Engineer: The target is the mycobacterial lipoprotein LpqH: MITTTPASAAPAPPGQSSGTPTETQAVAGGARLTIDGKSEDFKGQLSCTTSAETTNIVISQPTATIAIAMSQDASNVQSVGIGRVDGVSLSFQEHAAGVEAKATKDGNNYEIKGTAIGYDKDNPDKQITESFEIQVTCP

The starting binder is a nanobody, numbered sequentially rather than by an antibody scheme: EVQLVESGGGQVETGGSLRLSCQASGSTSSIFIMAWFRQRPGKEREFVATIFVGTGTTTYGSSVKGRFTISRDNAKSTVYLQMNSLKPEDTAVYYCYALLFGGDSWGQGTQVTVSS

Folding the sequences together gives this model.
């Protein structure tokens, strides 16, 4: 466990986060994001958190966020969200039909790739499936 | 689709506290994370705090860690931001954000003003 306690300010009200949540501080960082073979740097505030059961990675820009949840050892990808301003937001969820995702971990280096579903802003009823790859190094 | 409505903003003196709420409605069962961002006068929107819905894992920006606490009430699809030890530099419009299967969504924002 990297950390198991919430912030120690005022007591949390009843019904807050279930269990003992891990609390972290974001640092400057980023990911290499590839959508259908076109790559970009997604730089922002990076947080990587490993608990007993999961690894969570979030990268936040002013108006866009990448969020990844996977098993602690990265053997199973649970969810991937890629929010983007002026583009198609893409997402993967473990049990959704027609999409797959896999992760590999080498030390602090993660590679998450697969297919994700999005919707075109100009045609919101039309589902889009695109390939994605996220390469991120956790501090 | 998810709609987000913030509340709880207002005016408070330095050293005071406020609690913001963000109620999500619509297809809320597919939300991966909820977060707060803020835009200070003349500045670019910036990250404040994030909570992962499944694990409750939280992440904070360096300027607010130790003073702000994000939390969520799963039964009401509501996320909170408890803001303690407020400073004039915390004056901003605070925005709720959700990232979910099928897209993302932003709230309309709520003003927080911290006076000397």

How does it sit?

Analyst: It lies across the target's strands. Binder T58 and Y60 pair backbone to backbone with the target's T22–A26 stretch, while binder T59 hydrogen-bonds to target T24 and S47. In CDR2, F52 covers target N56, V58 and A67. CDR1's F32 and CDR3's L99 and F101 gather around target G81, S91 and Q93, and framework residues meet target S60, P62 and T63. All structures and outcomes here are predictions, and no experiment supports them.

Engineer: What happens in a trial of F32→V/T59→D/Y97→F/G103→N on the binder?

Analyst: The modelled interface deteriorates sharply, with no reliable placement. Valine removes a ring spanning target S79, G81 and Q93, and aspartate puts a charge beside target T24 and S47. Either could matter, but neither swap is isolated.

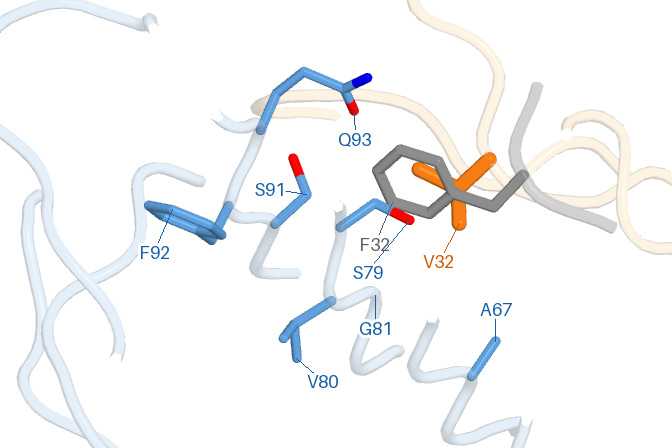
F32→V near target S79, G81 and Q93, with the old side chain gray, the new one orange and target residues blue. Dashes in these pictures mark polar contacts in a single prediction; the discussion ignores those that don't recur across predictions.

Engineer: And F32→T/L99→F/F101→V/G103→L?

Analyst: There is a large deterioration, and the binder's position becomes uncertain. Both rings that lie against target S91 and Q93 give way to small branched side chains, plausibly leaving that surface poorly covered.

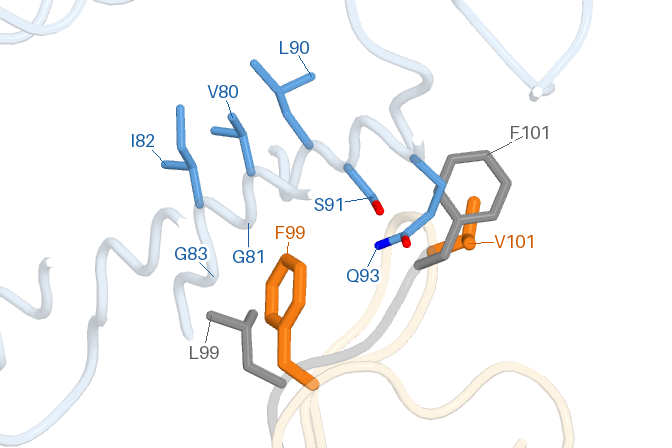
L99→F/F101→V beside target G81, S91 and Q93.

Engineer: What about F32→S/F52→K/G56→H/F101→R?

Analyst: The modelled interface deteriorates badly, leaving no dependable contacts to read. Three packing rings become polar or charged, and lysine probably suits the nonpolar target V58 and A67 poorly. The starting design remains the current lead.

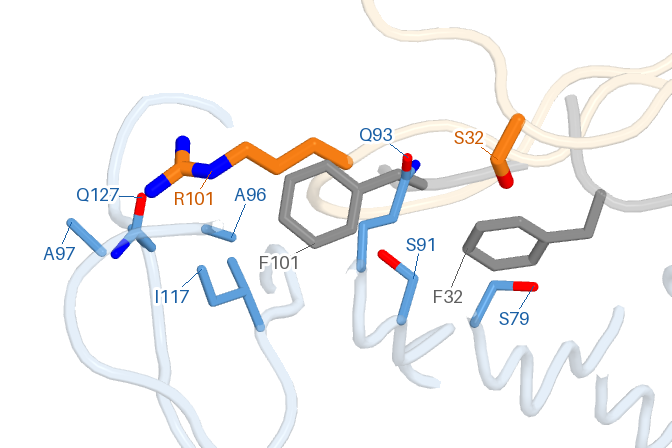
F101→R/F32→S near target S79, S91 and Q93.

Engineer: How does T57→V/F101→P fare?

Analyst: The modelled interface improves, making this the current lead. Binder V57, with a methyl replacing the hydroxyl, keeps target T49 and trades target T22 for N56. Proline gives up most of the old ring's packing, while binder Y97 gains a hydrogen bond to target T65's backbone. These mixed changes don't reveal which swap helps.

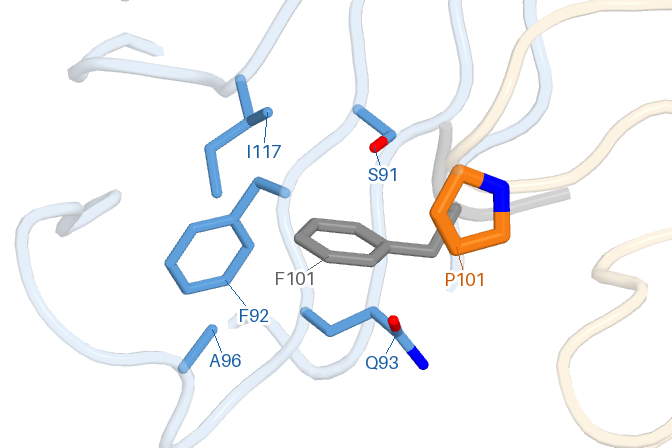
F101→P beside target S91, F92, Q93 and A96.

Engineer: What does T59→Y do?

Analyst: It makes the modelled interface deteriorate severely. Tyrosine reaches more residues and bonds to target N56's backbone, but loses threonine's hydrogen bonds to target T24 and S47. Binder T58 also loses its backbone pairing with target T22, suggesting that the bulky ring disturbs a close fit.

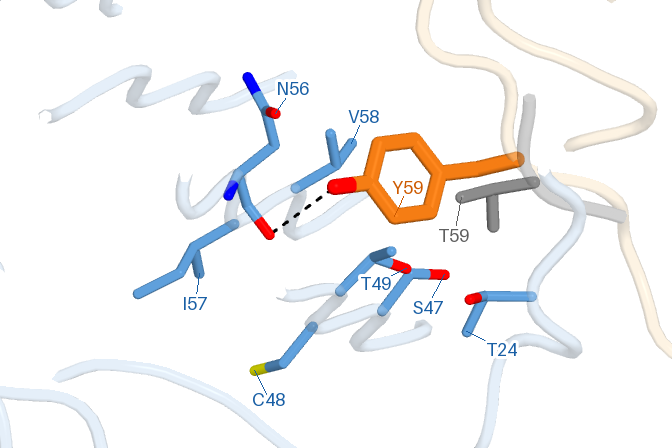
T59→Y among target T24, S47, T49 and N56.

Engineer: And F32→L/G56→S/V57→I/G103→N?

Analyst: The modelled interface deteriorates. Binder N103 gains a hydrogen bond to target R84, and binder D104 a salt bridge, but the new leucine only grazes the surface the ring covered. Binder positions 56 and 57 keep similar contacts, so the lost packing may outweigh the polar gains.

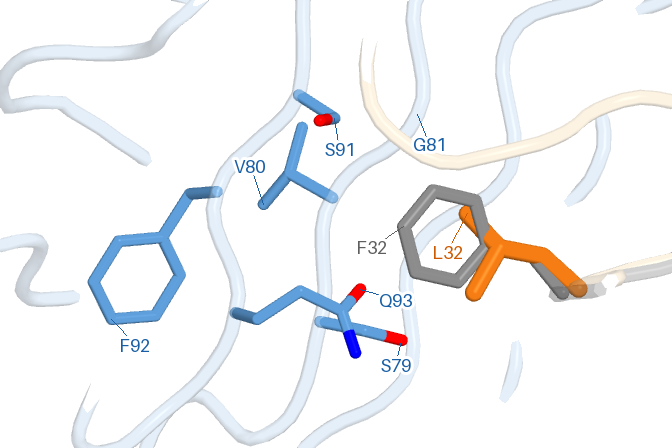
F32→L facing target S79, G81, S91 and Q93.

Engineer: What comes of I33→L/F52→I/T59→I/D104→N?

Analyst: A steep deterioration, without a trustworthy pose. Isoleucine cannot supply binder T59's hydroxyl or the flat face that binder F52 presents to target V58, though the blame could lie with any of the swaps.

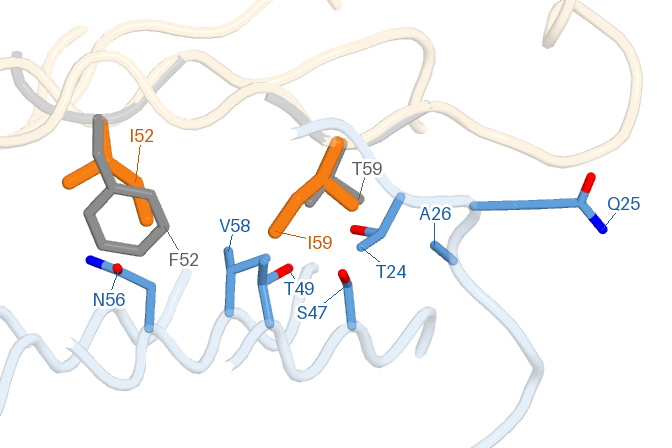
T59→I/F52→I, overlaid on the earlier pose, near target T24, S47 and V58.

Engineer: How about I33→R/V57→M/P101→I/D104→F?

Analyst: The modelled interface deteriorates greatly, and no convincing arrangement emerges. Arginine brings a long, charged chain where isoleucine rests on target T65 and A67, and phenylalanine removes the acid near target R84. Both are plausible costs.

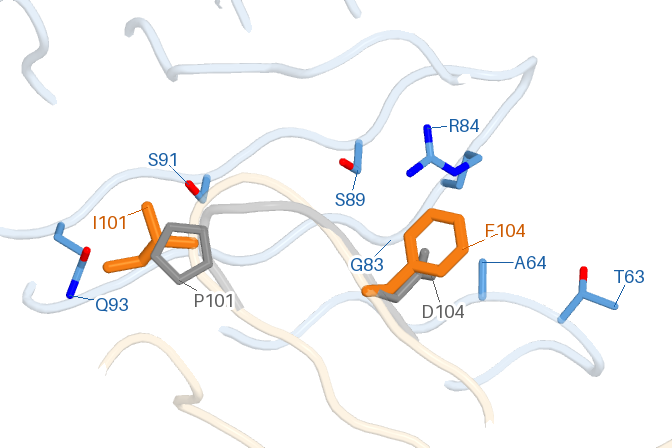
D104→F/P101→I, overlaid on the earlier pose, near target G83, R84 and Q93.

Engineer: What does L100→Y do?

Analyst: It improves the modelled interface and joins the current lead. Neither side chain touches the target consistently, so the contacts don't explain the gain.

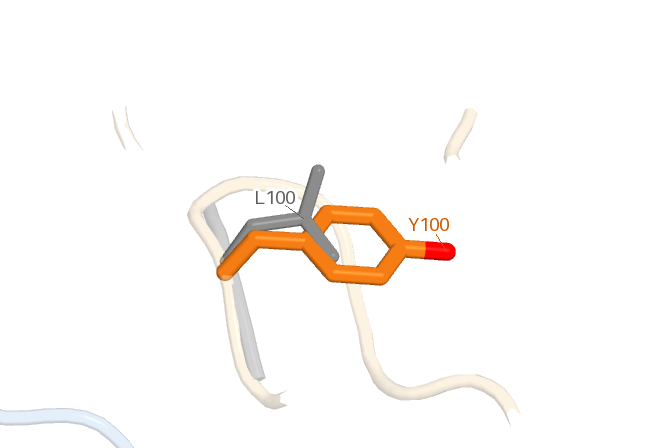
L100→Y, with no target residue close enough to draw.

Engineer: And L99→W/D104→P?

Analyst: Here the modelled interface deteriorates heavily, with the pose unresolved. Tryptophan may not fit where leucine meets target G81. Proline constrains the loop and replaces an aspartate that bonds to target R84's backbone.

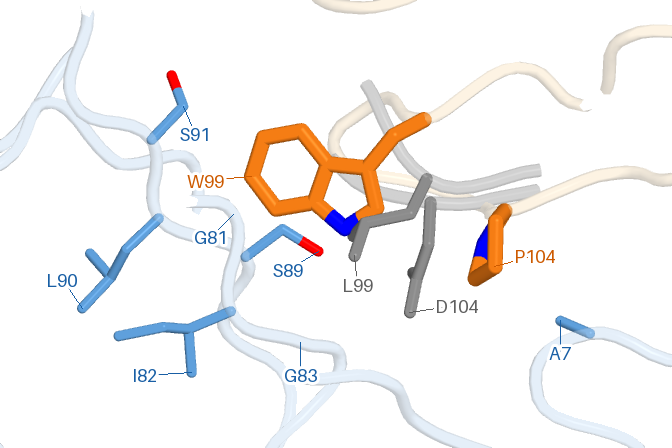
L99→W/D104→P near target G81, G83 and S89.

Engineer: How does T58→V/L99→Y turn out?

Analyst: The deterioration is large, and the binder cannot be placed reliably. Binder T58 pairs with target T22 and T24 through backbone atoms that valine also has. That makes tyrosine beside target G81 the likelier problem, though only by inference.

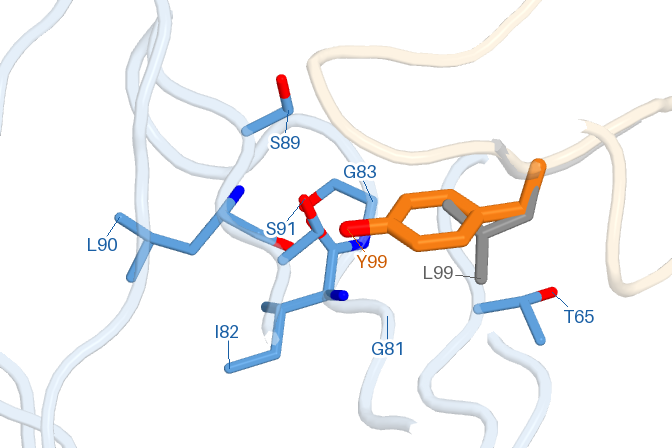
L99→Y, overlaid on the earlier pose, near target T65, G81 and S91.

Engineer: What about G103→D/D104→L?

Analyst: The modelled interface deteriorates sharply. Binder D103 forms a salt bridge with target R84, but the leucine, while still packing there, loses the bond to that residue's backbone. Framework contacts with target S60 and A26 also disappear, so moving the acid may shift the binder's seating.

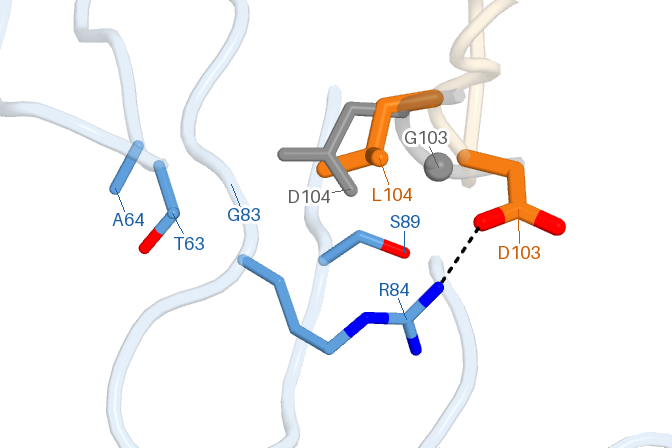
D104→L/G103→D beside target G83, R84 and S89.

Engineer: And L99→T alone?

Analyst: With that swap, the modelled interface deteriorates severely. Leucine rests against target G81, whereas threonine makes no lasting contact. Glycine leaves the strand's backbone exposed, and leucine's length and nonpolar shape seem suited to covering it.

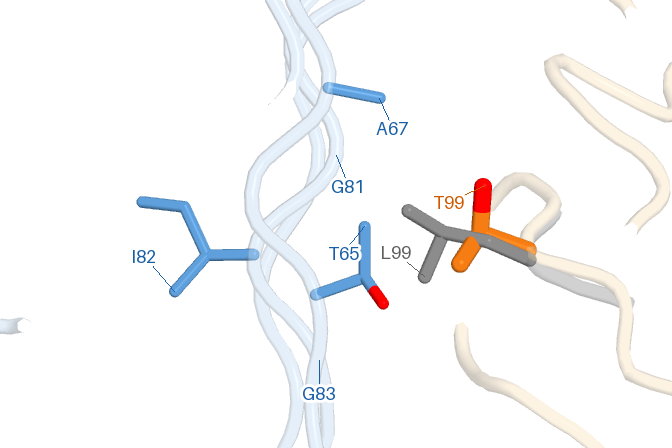
L99→T near target T65, A67 and G81.

Engineer: What happens with T58→A?

Analyst: The modelled interface is essentially unchanged. Alanine preserves the backbone pairing with target T22 and T24, suggesting that the main chain does the work here. The current lead keeps threonine.

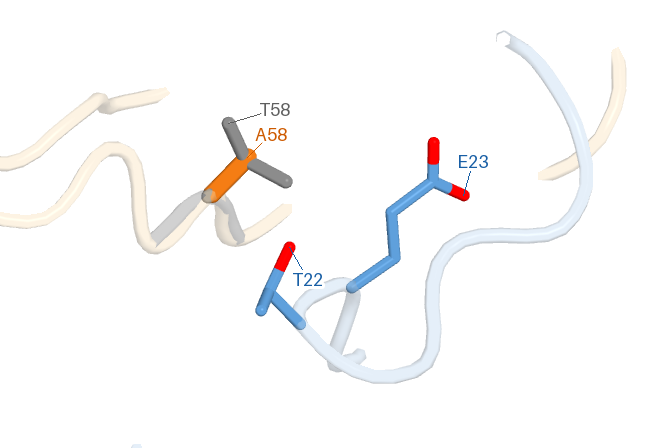
T58→A beside target T22 and E23.

Engineer: How about I33→V/F52→W/T55→N/P101→F?

Analyst: The modelled interface improves, and all four swaps enter the current lead. Binder V33 still meets target A67, and the broader tryptophan adds target I68 and A69. Asparagine's amide turns a glancing contact into hydrogen bonds with target T54 and N56. The restored phenylalanine covers target S91, F92, Q93, A96 and I117, where proline reaches only Q93. No single swap can take the credit.

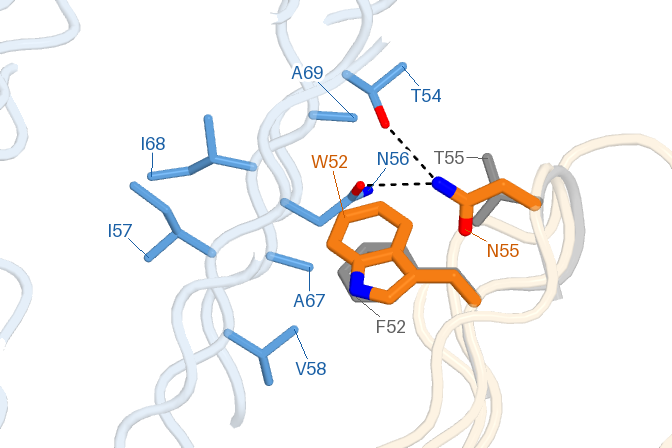
F52→W/T55→N near target T54, N56, V58 and A69.

Engineer: What follows from T58→D/F101→L/G103→A/D104→R?

Analyst: A major deterioration of the modelled interface. Binder D58 loses the pairing with target T22 and T24, and leucine merely brushes target S91 and I117. Arginine retains the bond to target R84's backbone, but binder N55 and T59 lose bonds to target N56 and T24 respectively, suggesting widespread loosening.

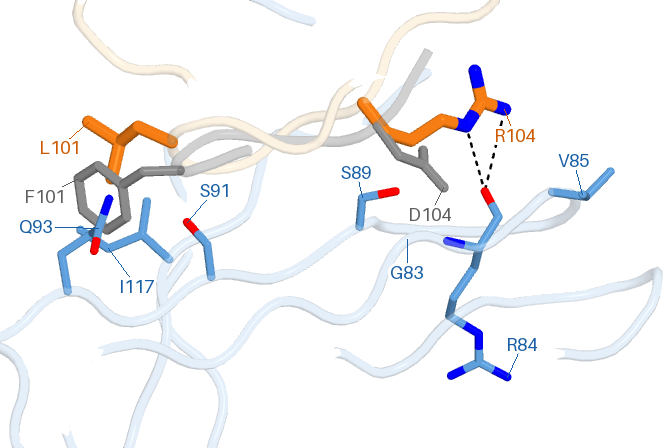
F101→L/D104→R near target R84, S91 and I117.

Engineer: And W52→N/L99→K?

Analyst: The modelled interface deteriorates drastically, with no credible pose. Two hydrophobic side chains converging on target A67 become a small amide and a charged chain, which probably undoes the central packing.

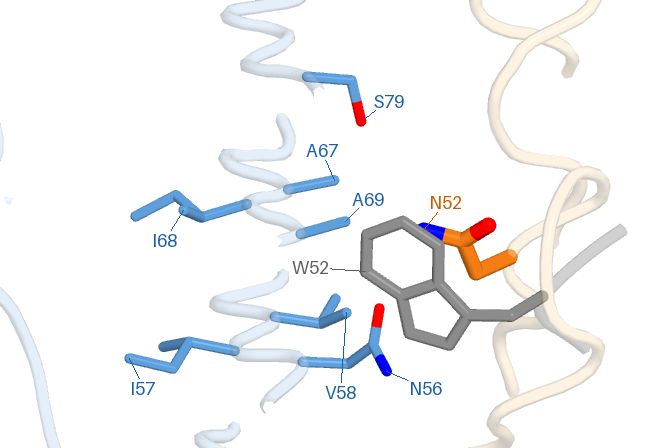
W52→N facing target N56, V58 and A67.

Engineer: What does W52→F/V57→T/Y100→L/F101→Y give?

Analyst: The modelled interface deteriorates greatly. Phenylalanine touches the same residues as tryptophan, and threonine keeps target T49 while adding N56. However, binder Y101 misses target F92 and A96, and binder T58 loses a hydrogen bond to target T24. These modest changes explain the drop only partly; undoing the helpful L100→Y may contribute.

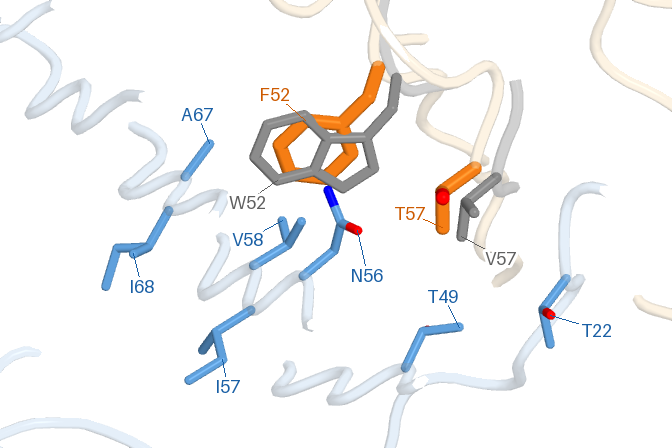
W52→F/V57→T near target T49, N56, V58 and A67.

Engineer: Which design is best overall?

Analyst: The one carrying I33→V/F52→W/T55→N/T57→V/L100→Y. Its modelled interface improves greatly on the start and is confidently predicted. Its sequence is: EVQLVESGGGQVETGGSLRLSCQASGSTSSIFVMAWFRQRPGKEREFVATIWVGNGVTTYGSSVKGRFTISRDNAKSTVYLQMNSLKPEDTAVYYCYALYFGGDSWGQGTQVTVSS

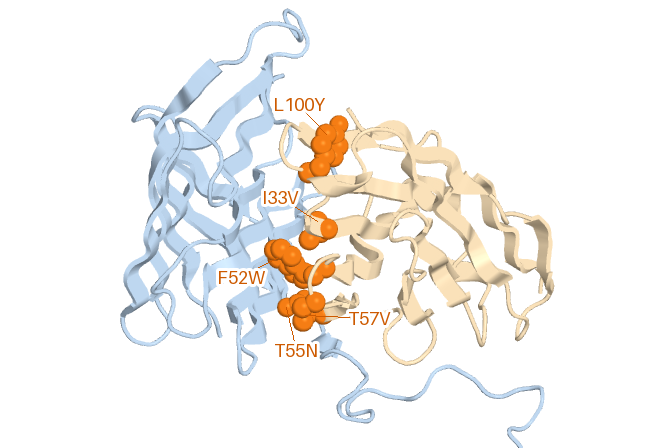
The final complex, with the target pale blue, the binder pale orange and side chains that differ from the start as orange spheres.

Engineer: So what does this target want from a binder?

Analyst: The predictions favor backbone pairing from binder positions 58 and 60 to the target's T22–A26 stretch, with a small, hydrogen-bonding threonine between them. Binder position 58 accepts threonine or alanine.

Across the target's strands, they favor nonpolar coverage, with binder L99 over target G81 as the clearest case. Binder F32, V33, W52, V57 and F101 fit that pattern, although their evidence comes from combined swaps, and one improved design has proline at 101. At the edges, the best design has binder N55 bonding to target T54 and N56, and binder D104 to target R84's backbone. Binder Y100 is favored without an evident contact to explain it.

The predictions argue against a bulky ring at binder position 59, shortening binder L99 to threonine, and replacing several packing residues with small or charged ones. An added salt bridge is also no assurance of a better modelled interface when existing packing or hydrogen bonds are lost.